The target was a beta-lactamase-inhibitor-like, PepSY-like domain-containing protein from Bacteroidota, with this sequence: MKNILSKIFKFSSVSLPEAVKDSFFQKFGDSINVEWLHSDDFYEAIFYLEGIEYIAHFDSVGKLINLKKNLPIHATPEHIKQKAALHGELMNVIEIIEEEIVGYELIIRDEALIRYSLLLNEKGGLIQKNKL

The site centred on a sheet face mixing glutamates with hydrophobic side chains. The starting design, a 79-residue minibinder, met it mainly through helices 1 and 3 and also touched the target's N-terminal segment.

Starting sequence: MTAVEILRIRLLRRGFPFEFPPDLAEELERKFAGNPDLTPRQLALALAAAFDEVPGDPASLEAAARRVVAAIPESAEDQ

Predicted complex (target, then binder):
Amino acid sequence: MKNILSKIFKFSSVSLPEAVKDSFFQKFGDSINVEWLHSDDFYEAIFYLEGIEYIAHFDSVGKLINLKKNLPIHATPEHIKQKAALHGELMNVIEIIEEEIVGYELIIRDEALIRYSLLLNEKGGLIQKNKL
Amino acid sequence: MTAVEILRIRLLRRGFPFEFPPDLAEELERKFAGNPDLTPRQLALALAAAFDEVPGDPASLEAAARRVVAAIPESAEDQ
Repeated sequence: MKNILSKIFKFSSVSLPEAVKDSFFQKFGDSINVEWLHSDDFYEAIFYLEGIEYIAHFDSVGKLINLKKNLPIHATPEHIKQKAALHGELMNVIEIIEEEIVGYELIIRDEALIRYSLLLNEKGGLIQKNKL
Repeated sequence: MTAVEILRIRLLRRGFPFEFPPDLAEELERKFAGNPDLTPRQLALALAAAFDEVPGDPASLEAAARRVVAAIPESAEDQ
């Protein structure tokens, strides 16, 4: 029990370069509930725009490296939903954007409640499937 | 958005369709208020780790969530 709480409090504060703050404000100024993490060579922002969760990665000079958008199932492209249906119940969809859409991360659940992650390219081609 | 609403979304993103019982949601909102350094991101990671250790049925997920939340002190000053 205390080990879980200790792990929770290890992720306390992040100091952001001014360039990252400026870039984030310029691109996502209407966002809410922004949380930051600094990991290795990038800064990660998790935030919400109009009820949709986004995850953005920035380098230390404020360049947006990639953006992940947690798509509602009903807004997910049909060719992606069709691929998902071959594997199980579609639980979640993340659209991955660098300069353009490059792929999708899916969470699938089978009849035994086993969860899998699928990484698809933008055409729905399966790149990787992992049991969670 | 409230912290509990954010937690629900983040757990769903990891494939855990967990609904917080009202009493647990109230306890969480109180504990977030008493622990300013506690964030939804940190707690979502802890909850997901606990969920990975139990069967995926609703009762098992609830028991795991209650264990994690019970470990959070009411206030950072109580540590």

All structures and outcomes were computed predictions, and none was checked by experiment. Each binder mutant was compared with the parent, the best design up to that point.

## Mutant 1: R10Y

In helix 1, R10 formed salt bridges with target E35 and E53, hydrogen-bonded to target Y48 and lay against target I46. With tyrosine, computed binding went down sharply. The binder could not be placed reliably, perhaps because a rigid, neutral ring could not span two carboxylates.

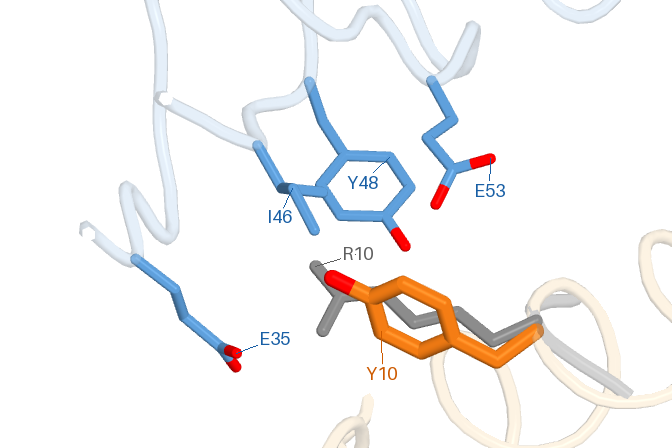
R10Y with target E35, I46, Y48 and E53; close-ups show the old side chain in gray, the new in orange and target residues in blue. Only one of the repeated predictions is pictured each time, with dashes for its possible hydrogen bonds; the text counts only contacts that most of the models share.

## Mutant 2: I6Y

Tyrosine replaced I6, which rested against target N33 and Y48 from helix 1. The mutant ranked far worse. No dependable complex emerged, suggesting too little room for the ring.

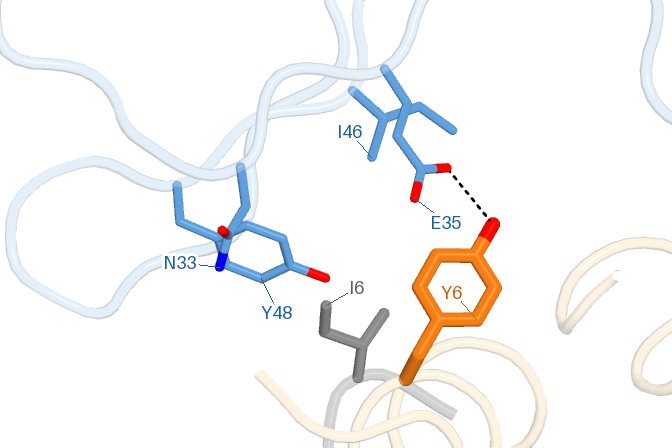
I6Y with target N33, E35, I46 and Y48.

## Mutant 3: I9R

I9, also in helix 1, touched target Y48 and E53. Arginine ranked better, and this mutant became the parent. R9 stayed against target Y48 and hydrogen-bonded to the backbone of target G51, a polar link that may explain the gain.

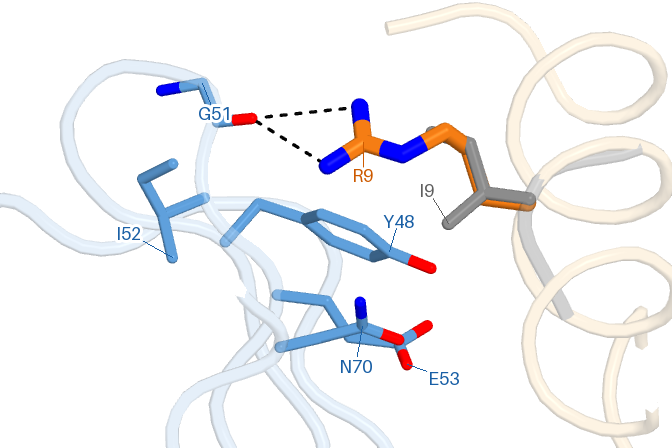
I9R with target Y48, G51 and E53.

## Mutant 4: R9L

Leucine replaced the arginine that reached target Y48 and G51. Computed binding went down. L9 kept only the Y48 contact, and binder R41 lost its salt bridge to target E44; either missing polar link could have mattered.

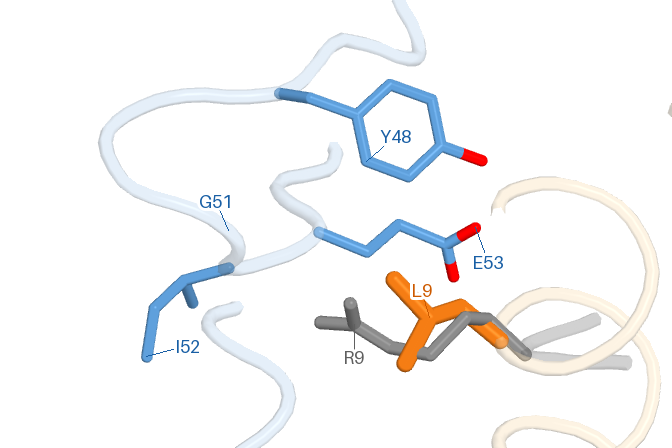
R9L with target Y48, G51 and E53.

## Mutant 5: R10K

R10, in contact with target E35, I46, Y48 and E53, became lysine. This ranked worse. K10 kept both salt bridges but lost I46 and Y48, and binder R41 lost contacts too. Charge alone apparently could not replace arginine's broad, hydrogen-bonding guanidinium group.

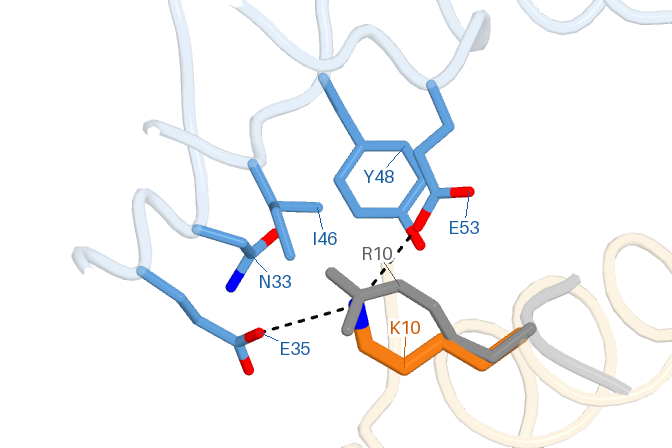
R10K with target E35, I46, Y48 and E53.

## Mutant 6: R10V/V68L

R10 bridged target E35 and E53, while V68 in helix 4 touched target I4. Changing both sent computed binding far down. L68 still met I4, but V10 only grazed E53. The lost arginine network was the likelier cause, though neither edit was tried alone.

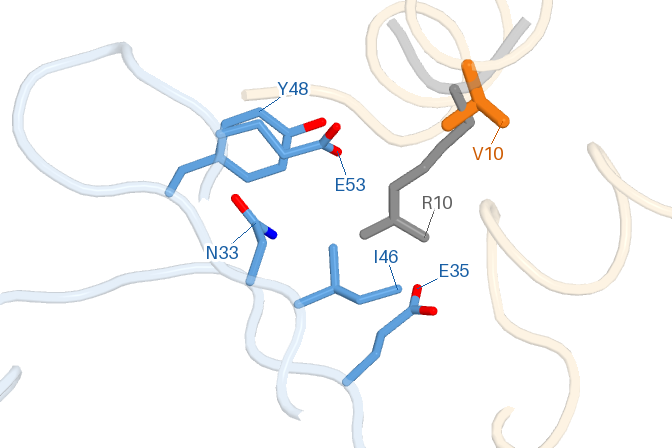
R10V with target E35, I46, Y48 and E53.

## Mutant 7: R41K

From helix 3, R41 paired with target E35 and E44 and lay across target L37 and I46. Lysine ranked far worse. The binder's placement became uncertain, possibly because a single amine could not serve both glutamates.

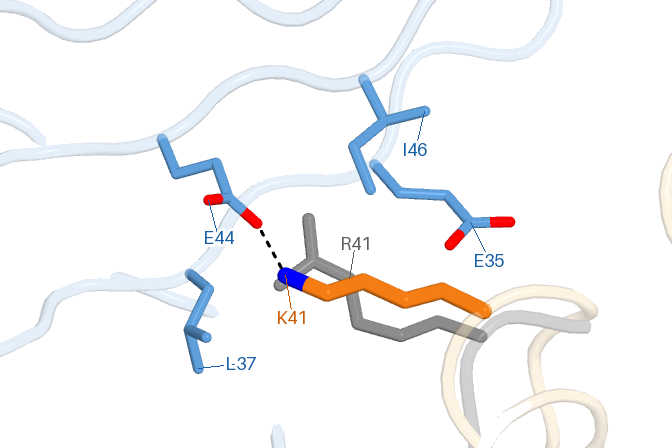
R41K with target E35, L37, E44 and I46.

## Mutant 8: R13F/V68G

R13 in helix 1 formed a salt bridge with target E53 and a backbone hydrogen bond with target N92, and touched target I55, N70 and I94. Binder V68 met target I4. Computed binding dropped steeply with the two edits, leaving no reliable complex. Lost charge, a helix loosened by glycine, or both could have been responsible.

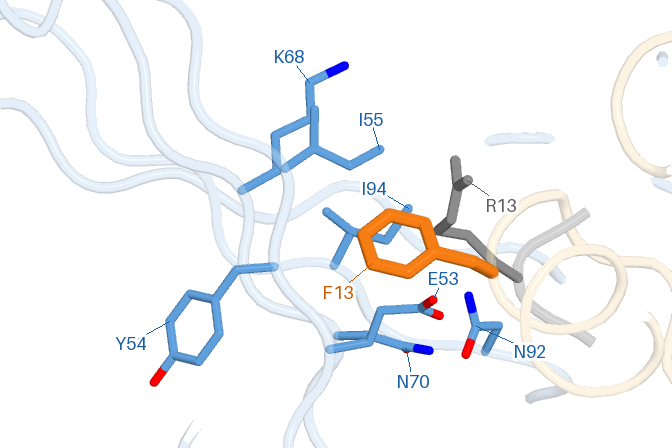
R13F with target E53, I55, N70, N92 and I94.

## Mutant 9: R10Q

Glutamine took the place of R10 among target E35, I46, Y48 and E53. The mutant ranked worse. Q10 held the hydrogen bond to Y48 but neither salt bridge, the reverse of lysine. Together, these results suggested that the position needed both kinds of interaction.

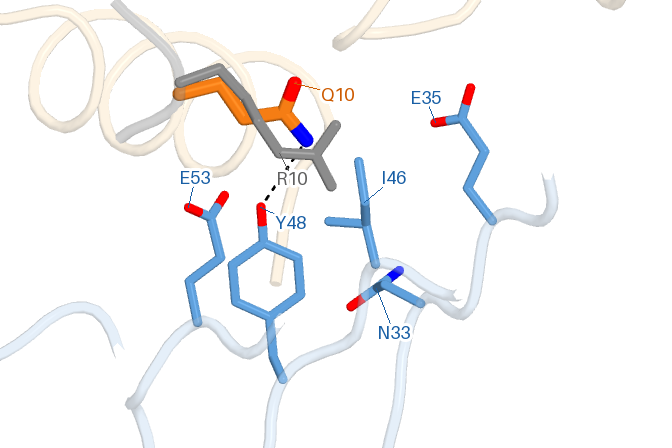
R10Q with target E35, I46, Y48 and E53.

## Mutant 10: A46Y

A46 in helix 3 sat against target I8. Tyrosine took computed binding down by a large margin. Y46 reached target I4, K7 and I8, but binder R10 lost its hydrogen bond to target Y48. The added bulk may have shifted the interface at the expense of a more valuable contact.

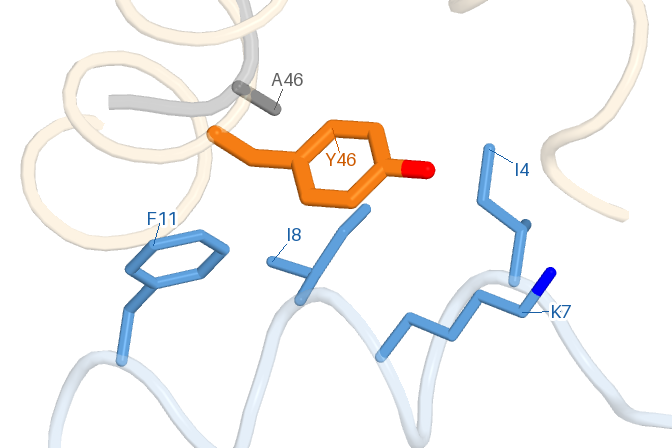
A46Y with target I4, K7, I8 and F11.

## Mutant 11: I72Y

I72, in a binder loop, touched target L5. With tyrosine, the ranking was essentially unchanged. Y72 found no stable partner, and binder N35 and L38 let go of target F9 and I8, so these N-terminal contacts probably contributed little.

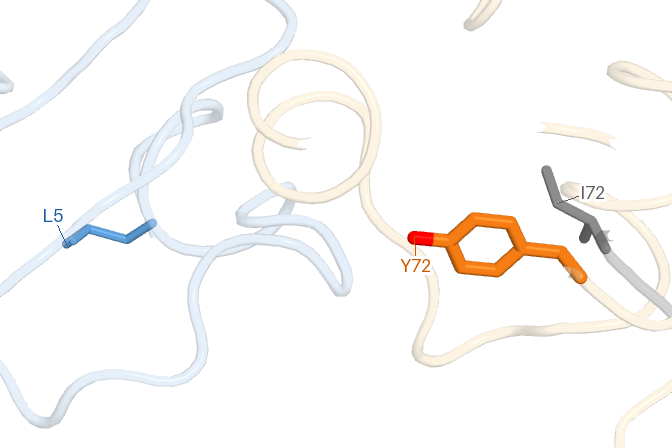
I72Y with target L5.

## Mutant 12: R13K/F16L

R13 paired with target E53 beside target I55, and F16 in the following loop leaned on target R115. The double mutant ranked worse. K13 kept the salt bridge but lost I55, L16 still touched R115, and binder R10 lost its bond to target Y48. The smaller side chains may have fitted less closely, but their effects could not be separated.

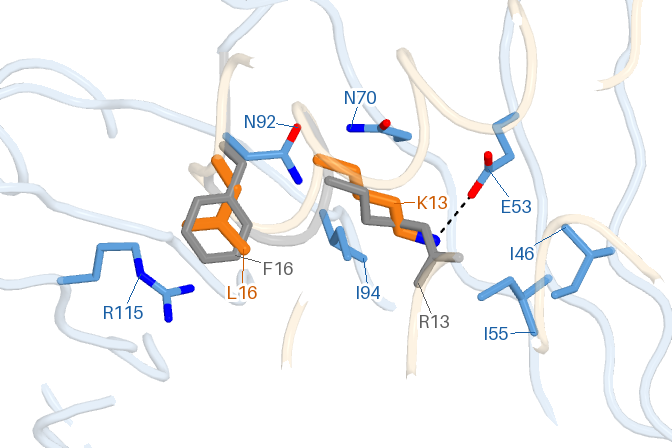
R13K/F16L with target E53, I55, N92, I94 and R115.

## Mutant 13: M1E/Q42M

Binder M1 lay against target Y48, and Q42 in helix 3 against target I8 and F11. Computed binding went far down on replacing both. There was no trustworthy arrangement to inspect. Glutamate might have been repelled by the acidic sheet, but Q42M could also have contributed.

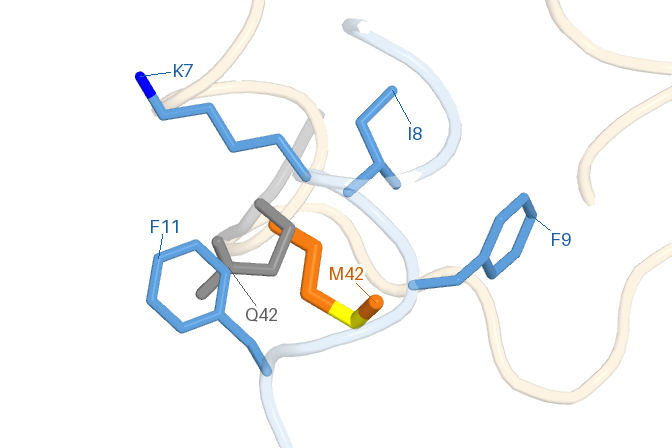
Q42M with target K7, I8, F9 and F11.

## Mutant 14: F16W

Tryptophan replaced the loop phenylalanine resting on target R115. It ranked far worse, and the binder had no well-defined position. Aromatic rings often stack well with arginine, so the larger ring's fit was a plausible problem.

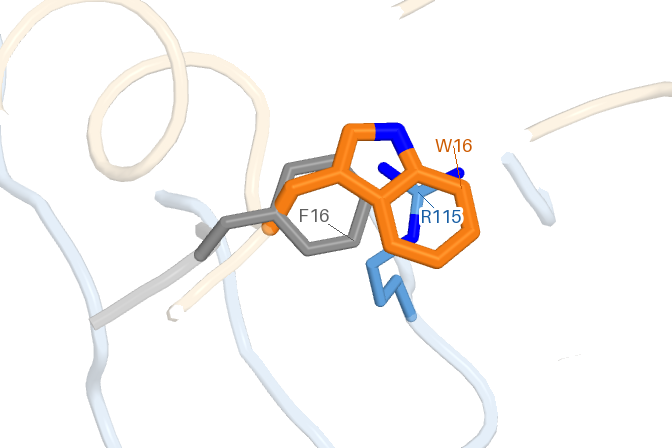
F16W with target R115.

## Mutant 15: P40Y

P40 in helix 3 only brushed target E35. Computed binding went up with tyrosine, making this the parent. Y40 hydrogen-bonded to target N33 and lay against E35, with a backbone hydrogen bond there too. Binder Q42 also gained a bond to the backbone of target K10. A ring with a polar tip likely suited this underused polar patch.

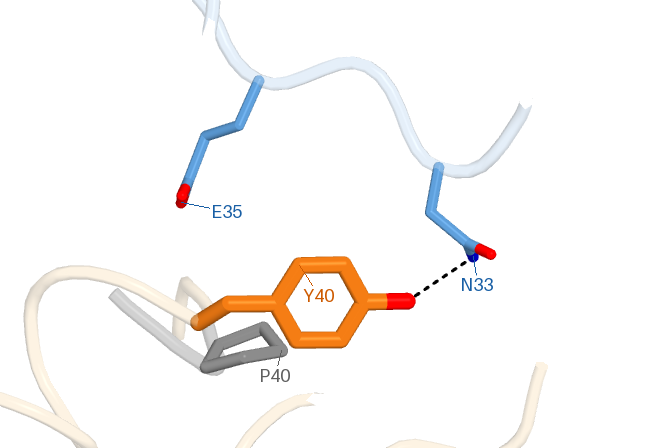
P40Y with target N33 and E35.

## Mutant 16: A3L/R9I

In helix 1, A3 had no lasting target contact, while R9 touched target Y48 and bonded to target G51. The pair of edits ranked better and was carried forward. L3 also lacked a steady partner, I9 met target E53, and binder L12 and Y40 gained packing against target M91 and N33, respectively. Isoleucine had earlier ranked below arginine, so L3 or the presence of Y40 may have tipped the balance; the contacts did not settle this.

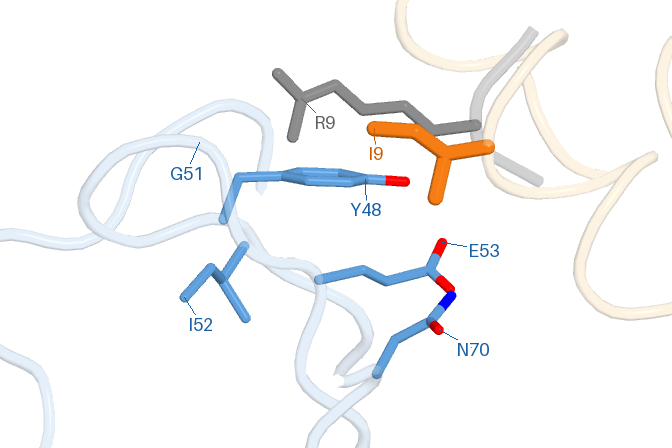
R9I with target Y48, G51 and E53.

## The best design and what the target favored

Mutant 16 was the best overall and ranked far better than the start, with a confidently predicted interface. With position 9 back to isoleucine, its net change was A3L/P40Y.

Final sequence: MTLVEILRIRLLRRGFPFEFPPDLAEELERKFAGNPDLTYRQLALALAAAFDEVPGDPASLEAAARRVVAAIPESAEDQ

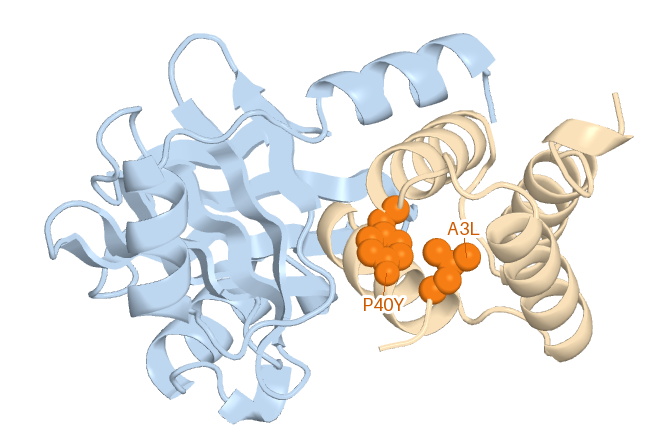
The final complex, with the target pale blue, the binder pale orange and side chains differing from the start as orange spheres.

The predictions favored binder arginines facing the acidic sheet: R10 for target E35, E53 and Y48, and R41 for target E35 and E44. R13 against target E53 also appeared preferred, though it was only changed in double mutants. Around these, they favored isoleucine at binder position 6, phenylalanine at 16 against target R115, and tyrosine at 40 reaching target N33. Position 9 accommodated arginine or isoleucine, the latter ranking best alongside L3 and Y40.

The predictions argued against replacing R10 or R41, even with lysine, and against larger aromatic side chains at binder positions 6, 16 and 46. Extra packing on the target's N-terminal segment brought no computed benefit, and the best design made no steady contact there.